Fitting a nanobody to a DUF4404 protein

The target is a DUF4404 domain-containing protein from Gammaproteobacteria, shown here as what may be a single domain.

Its site is helical. Acidic D55, E58, E65 and E66 lie among nonpolar M54, V61, I62 and I79, with R73 and the amides N76, Q77, N80 and N83 further along.

Target sequence: MPKEKLQNSVTELKEHLESNEAVTSEDKVALQELTARLEMMMNGSTEHWEEGLMDELEKQVIQYEEAHPVIARVFNQIINTLNSMGL

Starting nanobody: QVQLQESGGGLVQPGGSLRLSCAASGSTSSIDRMGWYRQVPGKERELVATINIKGRTYFADSARGRFTISRGNAKNTVYLQMNNLKPEDTAVYYCWSRLENSDEPGTWGQGTQVTVSS

The predicted pose of the binder on its target:
Amino acid sequence: MPKEKLQNSVTELKEHLESNEAVTSEDKVALQELTARLEMMMNGSTEHWEEGLMDELEKQVIQYEEAHPVIARVFNQIINTLNSMGL
Amino acid sequence: QVQLQESGGGLVQPGGSLRLSCAASGSTSSIDRMGWYRQVPGKERELVATINIKGRTYFADSARGRFTISRGNAKNTVYLQMNNLKPEDTAVYYCWSRLENSDEPGTWGQGTQVTVSS
């Protein structure tokens, strides 16, 4: 179920943000805002599924793949799940 | 251990078309997403389009409606068809790929220059 997969990935991301002391305060704030936008989409607001969110998610994969590879993997999973939902 | 080779860039007049190709070689069986980014000097790389192994696509606003992306039969080649090109499409275009369910960084090609100028 794509929505369940998305929810699981968002939960995993939040856990990594809470437990990973190497992520800067600035990065945590930006990622928490992204996470909130994803949760709003999962709760039925299609206005937040626009291209700007996907562009931001793609940036996170590139931004984090060297220093925080697990975070980058979770973002890549999120992107793939969104793609499977037609986004 | 994936290698990417881009081709198809060049000089084209506004309104024209180009088709970019990217061939992946090496350990390609786990490649999931492939796509294209572009970079103008002095700016960050920006997403153009992606396609996953199931054929689902995403396009940035700047490309939507003008560009199409596809994968070849073996899923190891990706194509970007660019139509109605504009001067603002001038950039170095990079092929990118990422393995499925991997913590490893994605792979970038070396880039191919696209110049849209009269």

Numbering runs sequentially along each chain, without an antibody scheme. Every structure and binding outcome here is predicted rather than measured. Each round makes replacements in the template, the best binder so far, and is judged against it.

Q: In the binder's CDR2, K54 has no lasting contact and R56 rests against target N83 and S84. Are K54F and R56Y predicted to help or hurt binding?

A: They help, giving a new template. F54 covers target N80, N83 and S84, while Y56 lies against M54 and E58 and hydrogen-bonds to D55. The rings probably bury more surface between them.

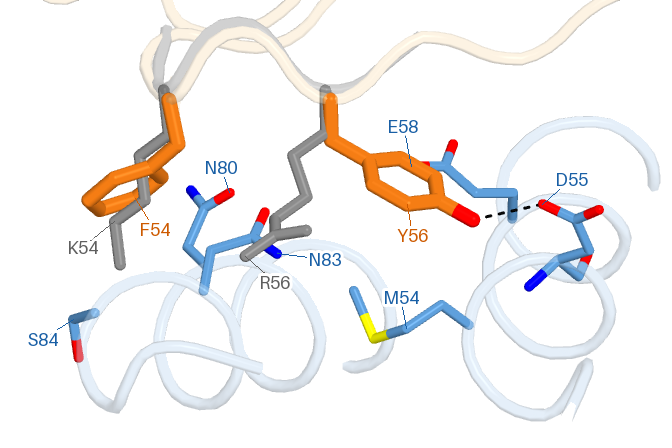
K54F and R56Y near target M54, D55, N80 and N83, with the old binder overlaid on the new pose, old side chains gray, new ones orange and target residues blue. These views use one predicted model apiece and draw its polar contacts as dashes; the description keeps to bonds found in a majority of the models.

Q: Binder Y56 hydrogen-bonds to target D55, and R98 in CDR3 touches R73 and salt-bridges to E65. Where should Y56R with R98Y rank in predicted binding?

A: Above the template, so both carry forward. R56 pairs with target D55 and E58. Y98 lies along V61, E65 and N76 and hydrogen-bonds to R73's backbone. Removing a positive charge beside R73 may help, though neither replacement is tested alone.

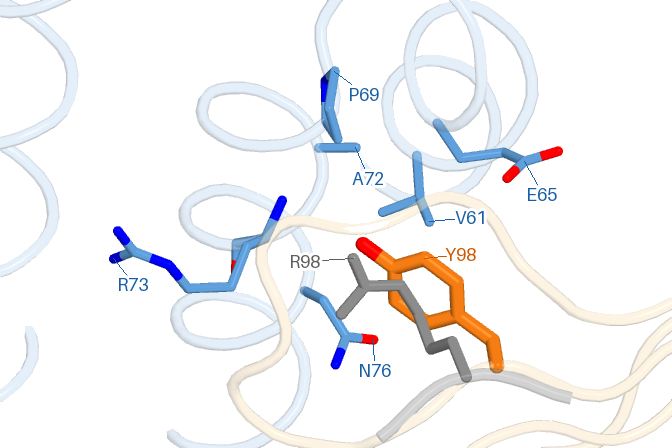
R98Y among target V61, E65, R73 and N76.

Q: Binder T50 grazes target I62, F54 covers N80, N83 and S84, and R56 pairs with D55 and E58. Does a CDR2 with T50F, F54Q and R56Y hold on more tightly?

A: Seemingly not; its predicted grip is far looser, and no reliable pose emerges. Tyrosine has already worked at 56, so suspicion falls on crowding at 50 or the lost ring at 54.

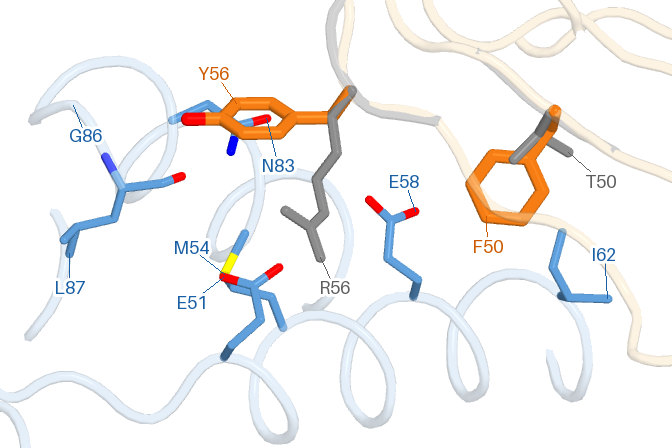
T50F and R56Y overlaid on the template's pose, near target M54, E58 and I62.

Q: Binder R33 in CDR1 engages target E58, V61 and N76, Y98 lies along V61, E65 and N76, and D103 in CDR3 pairs with R73. How would binding shift with R33K, Y98R and D103E?

A: It would likely weaken sharply. K33 and E103 keep their salt bridges and R98 pairs with target E65, but contact with V61 goes, as does binder W96's with I62. Matching charges apparently cannot make up for lost packing.

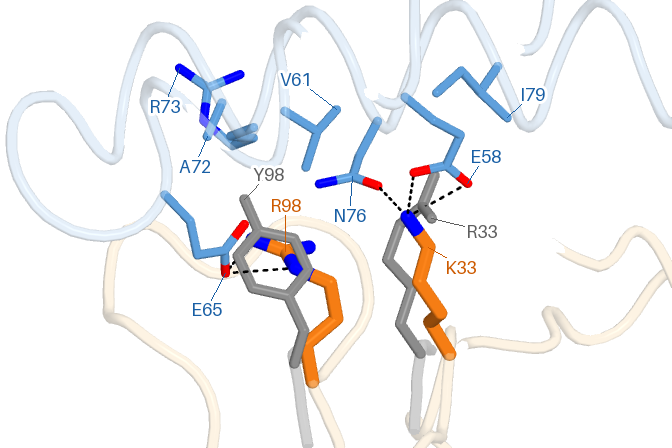
R33K and Y98R near target E58, V61, E65 and N76.

Q: In CDR3, W96 sits against target I62 and E65, and N101 hydrogen-bonds to Q77. What is the call on W96Y with N101D: keep, cut or indifferent?

A: Cut; predicted binding is much worse. Y96 hydrogen-bonds to target E65 but leaves I62, and D101 still reaches Q77. Binder Y98 loses V61 and E65, so looser packing may contribute, as may added negative charge near an acidic site.

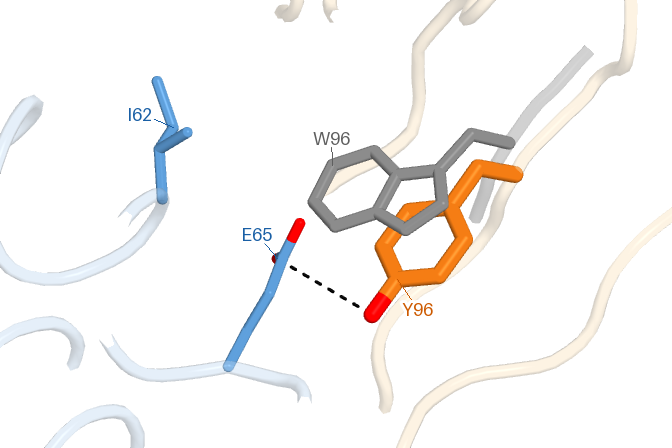
W96Y beside target I62 and E65.

Q: Binder N52 in CDR2 hydrogen-bonds to target N83, R56 pairs with D55 and E58, and W96 touches I62 and E65. True or false: N52R, R56Y and W96H weaken predicted binding?

A: False, it strengthens, and all three enter the template. R52 salt-bridges to target E58, hydrogen-bonds to N76 and packs against I79. Y56 bonds to D55 again, while H96 only brushes E65. The smaller ring may make room for binder R33 and Y37, which now engage E65.

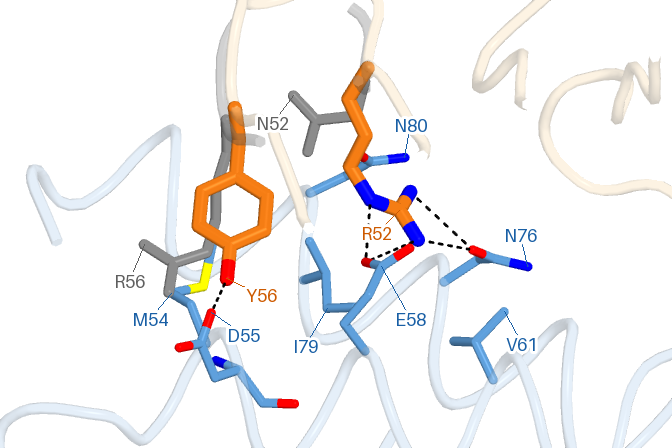
N52R and R56Y near target D55, E58, N76 and I79.

Q: Binder R33 bridges target E58 and E65, and Y58 in CDR2 lies across D55, E58, K59 and I62. Do R33T and Y58F help or hurt in the prediction?

A: They hurt badly. F58 keeps the same neighbors, but T33 makes no stable contact. Threonine is short and neutral, so the lost salt bridges are the likelier cause.

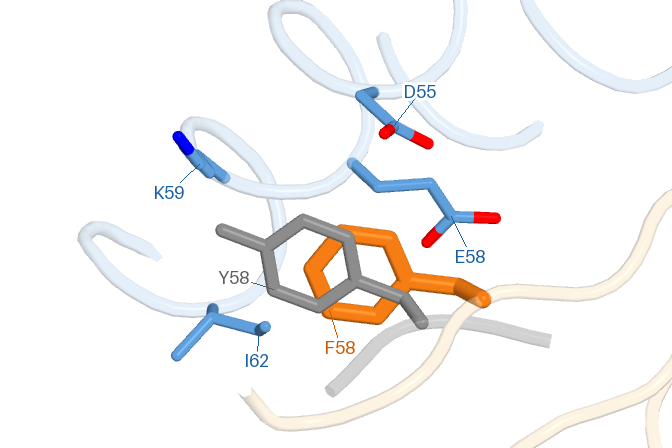
Y58F against target D55, E58, K59 and I62.

Q: Binder D32 in CDR1 hydrogen-bonds to target N80, and Y98 rests on N76. How should D32Y with Y98F rank in modelled binding?

A: Far below the template. Y32 still bonds to target N80 and F98 still meets N76. Binder N101 loses its bond to Q77, but the contacts hardly explain so large a drop.

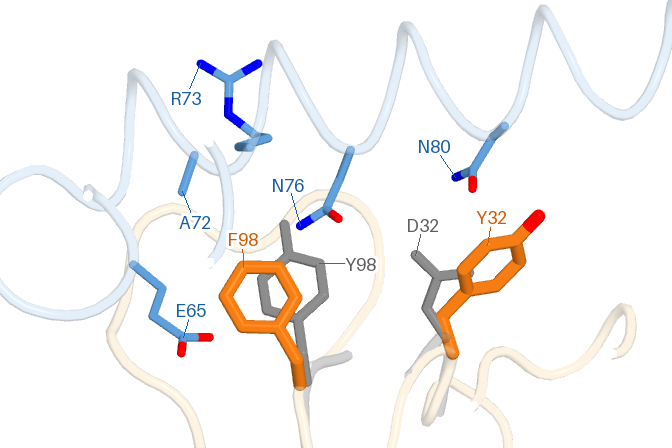
D32Y and Y98F near target R73, N76 and N80.

Q: Binder Y56 holds target M54 and D55, while D103 touches V70 and pairs with R73. Do Y56A and D103V tighten the hold?

A: Seemingly not; the modelled grip loosens greatly. A56 falls out of contact, and V103 touches target P69, V70 and R73 with no salt bridge. Binder R33 also loses E58. Removing polar anchors at both ends of the site is probably costly.

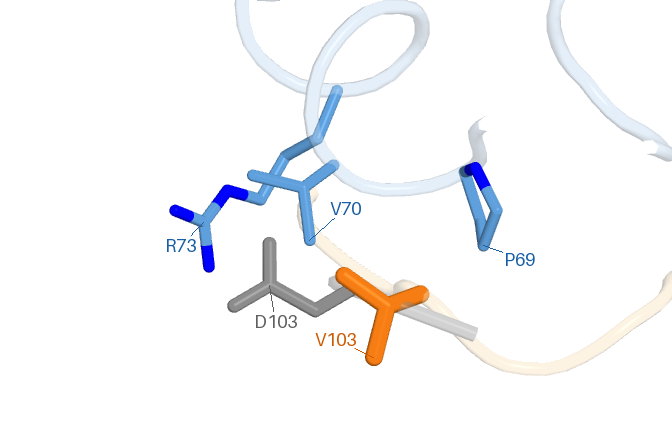
D103V beside target P69, V70 and R73.

Q: Binder R52 spans target E58, N76 and I79, and N101 bonds to Q77. What would R52N and N101D do to binding?

A: It would likely fall steeply. The pose moves, leaving N52 only grazing target N80 and N83, and D101 only grazing R73 and Q77. Asparagine lacks arginine's reach and charge, though N101D has now featured in two steep drops and may share the blame.

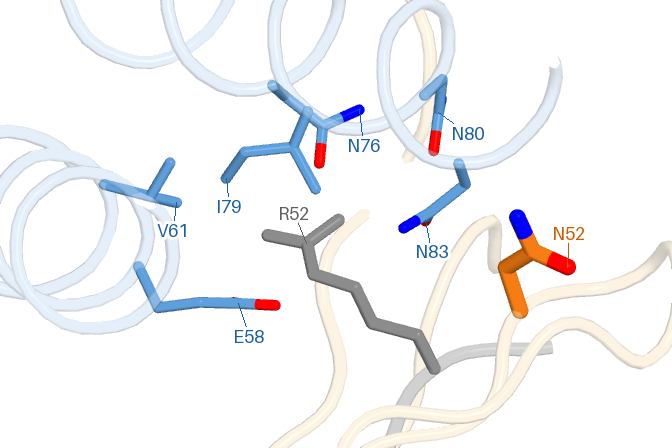
R52N near target E58, N76, I79 and N83.

Q: Binder F54 covers target M54, I79, N80 and N83, Y58 spans D55 to I62, and S102 in CDR3 skims P69 and R73. Keep or cut F54V, Y58L and S102W?

A: Cut; predicted binding is far worse, with no dependable pose. Smaller side chains may fail to cover what the rings did, or tryptophan may crowd CDR3.

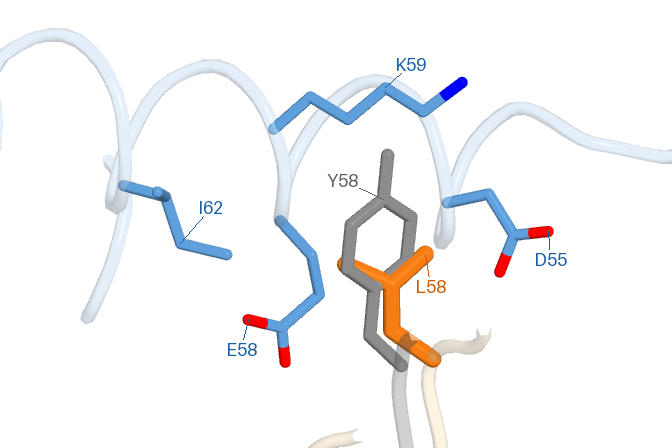
Y58L near target D55, E58, K59 and I62.

Q: Binder R52 pairs with target E58, F54 sits between M54 and N83, and Y98 touches N76. True or false: R52Q, F54Y and Y98L make a weaker predicted binder?

A: True, much weaker, and its placement is uncertain. Glutamine cannot form a salt bridge with target E58, a plausible cause that is entangled with the other replacements.

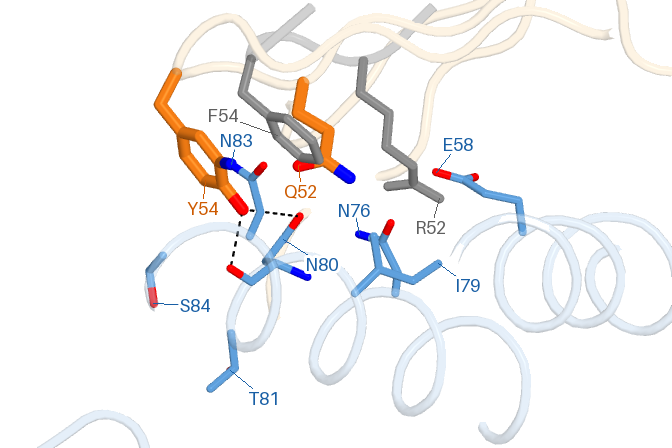
R52Q and F54Y near target E58, I79, N80 and N83.

Q: Binder R52 reaches target E58, N76 and I79, while in CDR3 Y98 meets N76 and P105 meets P69. Should R52Y, Y98H and P105E help or hurt?

A: They hurt predicted binding severely, and no convincing pose appears. Losing a positive charge and adding a negative one probably suits this acidic surface poorly.

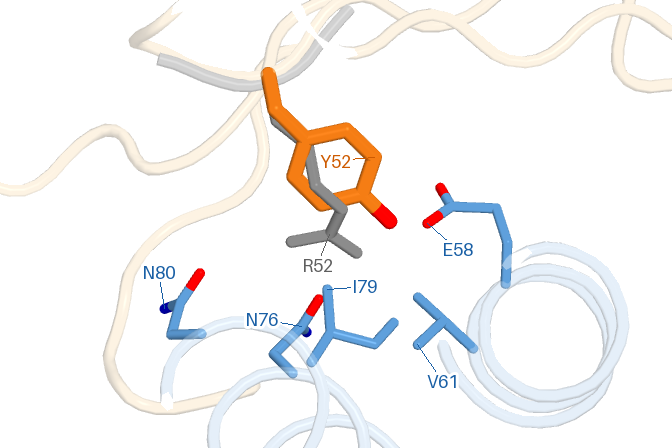
R52Y overlaid on the template's pose, near target E58, N76 and I79.

Q: Binder R52 links target E58 to N76, Y58 lies over D55, E58, K59 and I62, and Y98 touches N76. Where does the prediction rank R52K, Y58F and Y98N together?

A: Below the template. K52 hydrogen-bonds to target N76 and N80 but misses E58 and I79. F58 keeps its contacts, and N98 hardly reaches N76. Charge alone seems not to reproduce what arginine's broad, branched tip does at 52.

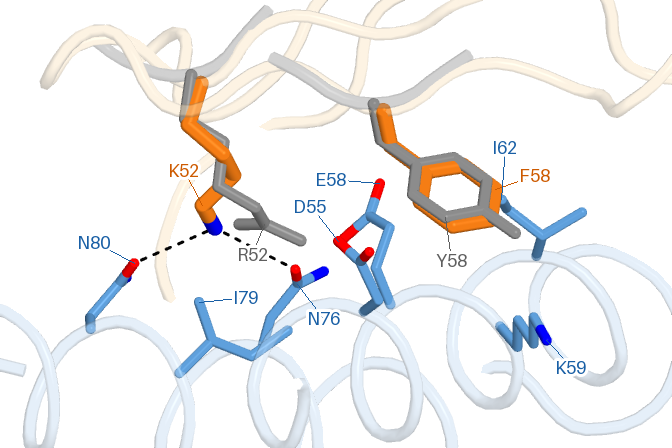
R52K and Y58F near target E58, I62, N76 and N80.

Q: Binder Y56 touches target M54 and bonds to D55's side chain and backbone, and Y98 rests on N76. Do Y56R and Y98R grip more tightly?

A: Seemingly not; the predicted grip loosens. R56 pairs with target D55, and R98 turns toward P69, A72 and R73, perhaps meeting repulsion there. Arginine at 56 served an earlier template, but it no longer reaches E58, which binder R52 now holds.

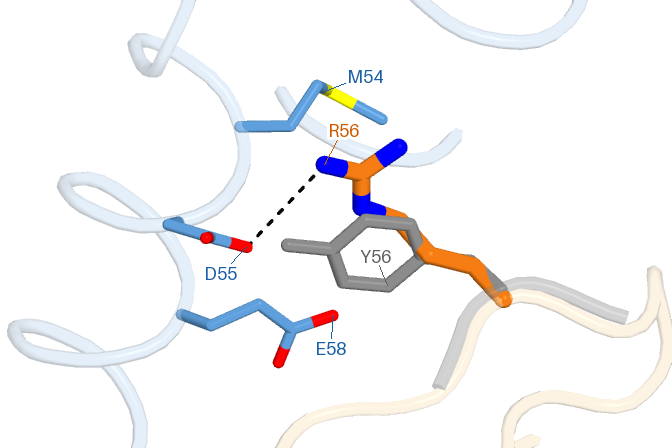
Y56R beside target M54, D55 and E58.

Q: Binder R33 and R52 both salt-bridge to target E58, and R33 also to E65. How would binding respond to R33H and R52I?

A: It would likely weaken drastically, with no trustworthy pose. Isoleucine is uncharged and histidine mostly so, which presumably leaves the target's glutamates without partners.

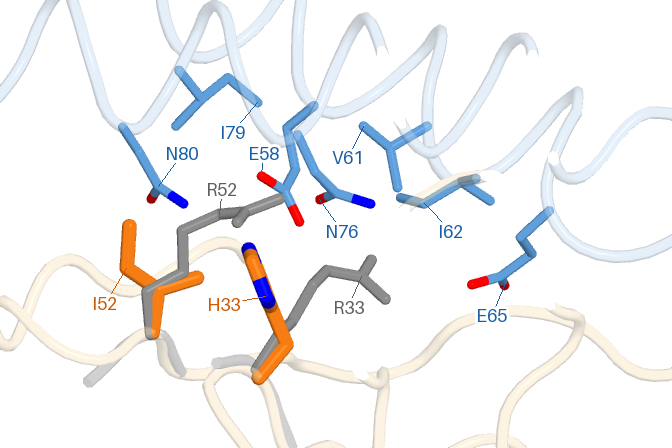
R33H and R52I overlaid on the template's pose, near target E58, E65 and N76.

Q: Binder T50 hydrogen-bonds to target E58, and Y58 covers D55, E58, K59 and I62. What is the call on T50R with Y58I?

A: Cut; modelled binding is much poorer. R50 pairs with target E58 and E65, but binder R33 loses E58, and I58 gives up D55 and K59. The new arginine may simply compete with R33 while the packing shrinks.

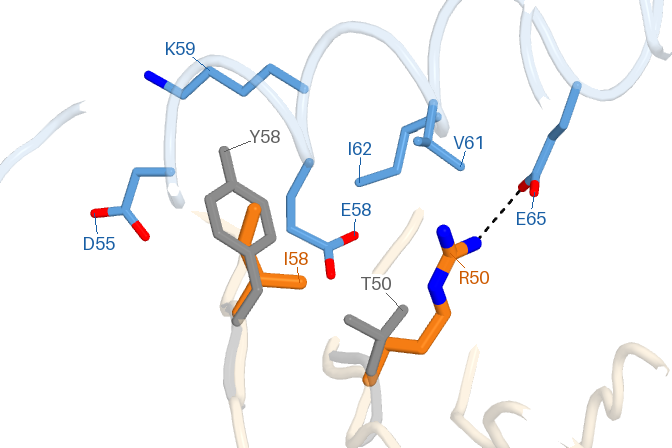
T50R and Y58I near target D55, E58, K59, I62 and E65.

Q: Binder R52 pairs with target E58, and Y56 bonds to D55. True or false: R52Y and Y56D lower predicted affinity?

A: True, by a wide margin, and the pose is unresolved. The salt bridge from 52 becomes impossible, and aspartate at 56 would probably repel target D55.

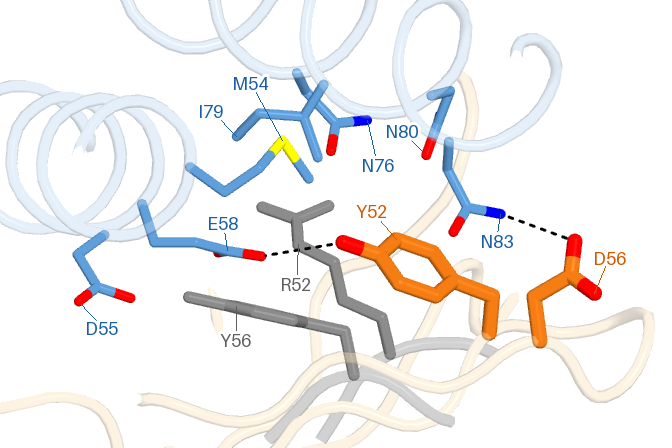
R52Y and Y56D near target D55, E58, N76 and I79.

Q: Binder R33 bridges target E58 and E65, F54 covers M54, I79, N80 and N83, and D103 pairs with R73. Do R33K, F54Y and D103Y help or hurt predicted binding?

A: They hurt. K33 keeps only target E58, Y54 leaves M54 and I79 to lie on N83 and S84, and Y103 trades the R73 salt bridge for a hydrogen bond. Any of these losses could contribute.

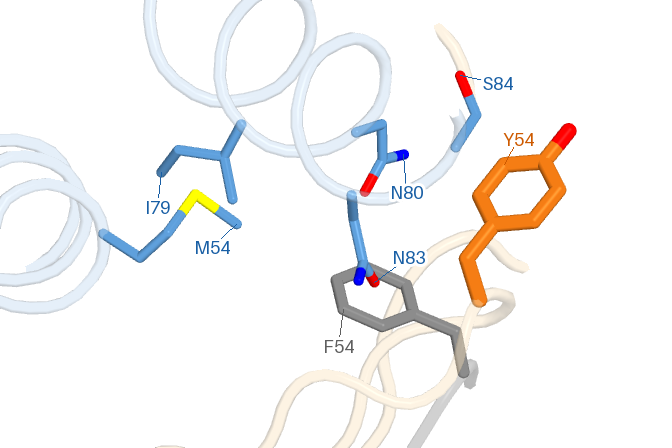
F54Y near target M54, I79, N83 and S84.

The best design is the template from round six, carrying N52R, K54F, R56Y, W96H and R98Y. It is predicted to bind far better than the start, with a confidently modelled interface.

Final nanobody: QVQLQESGGGLVQPGGSLRLSCAASGSTSSIDRMGWYRQVPGKERELVATIRIFGYTYFADSARGRFTISRGNAKNTVYLQMNNLKPEDTAVYYCHSYLENSDEPGTWGQGTQVTVSS

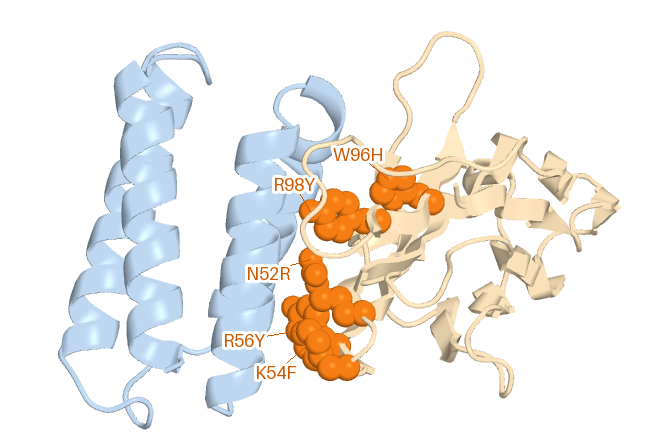
The final complex, with the target pale blue, the binder pale orange and side chains that differ from the start as orange spheres.

Replacements always came in groups, so the lessons for single positions are inferences. The predictions favor arginines at binder 33 and 52, which together serve target E58 and E65, with R52 also reaching N76 and I79. Around them they favor aromatic rings: phenylalanine at 54 over target M54 and I79, tyrosine at 56 bonding to D55, tyrosine at 58 across K59 and I62, and tyrosine at 98 against N76. Small polar side chains complete the interface, with binder D32 meeting target N80, T50 meeting E58, N101 meeting Q77 and D103 meeting R73.

The predictions argue against replacing either arginine, even with lysine, and against shrinking the rings at 54, 56 and 58. They also discourage bulk at binder 50 and new acidic residues at 56, 101 or 105.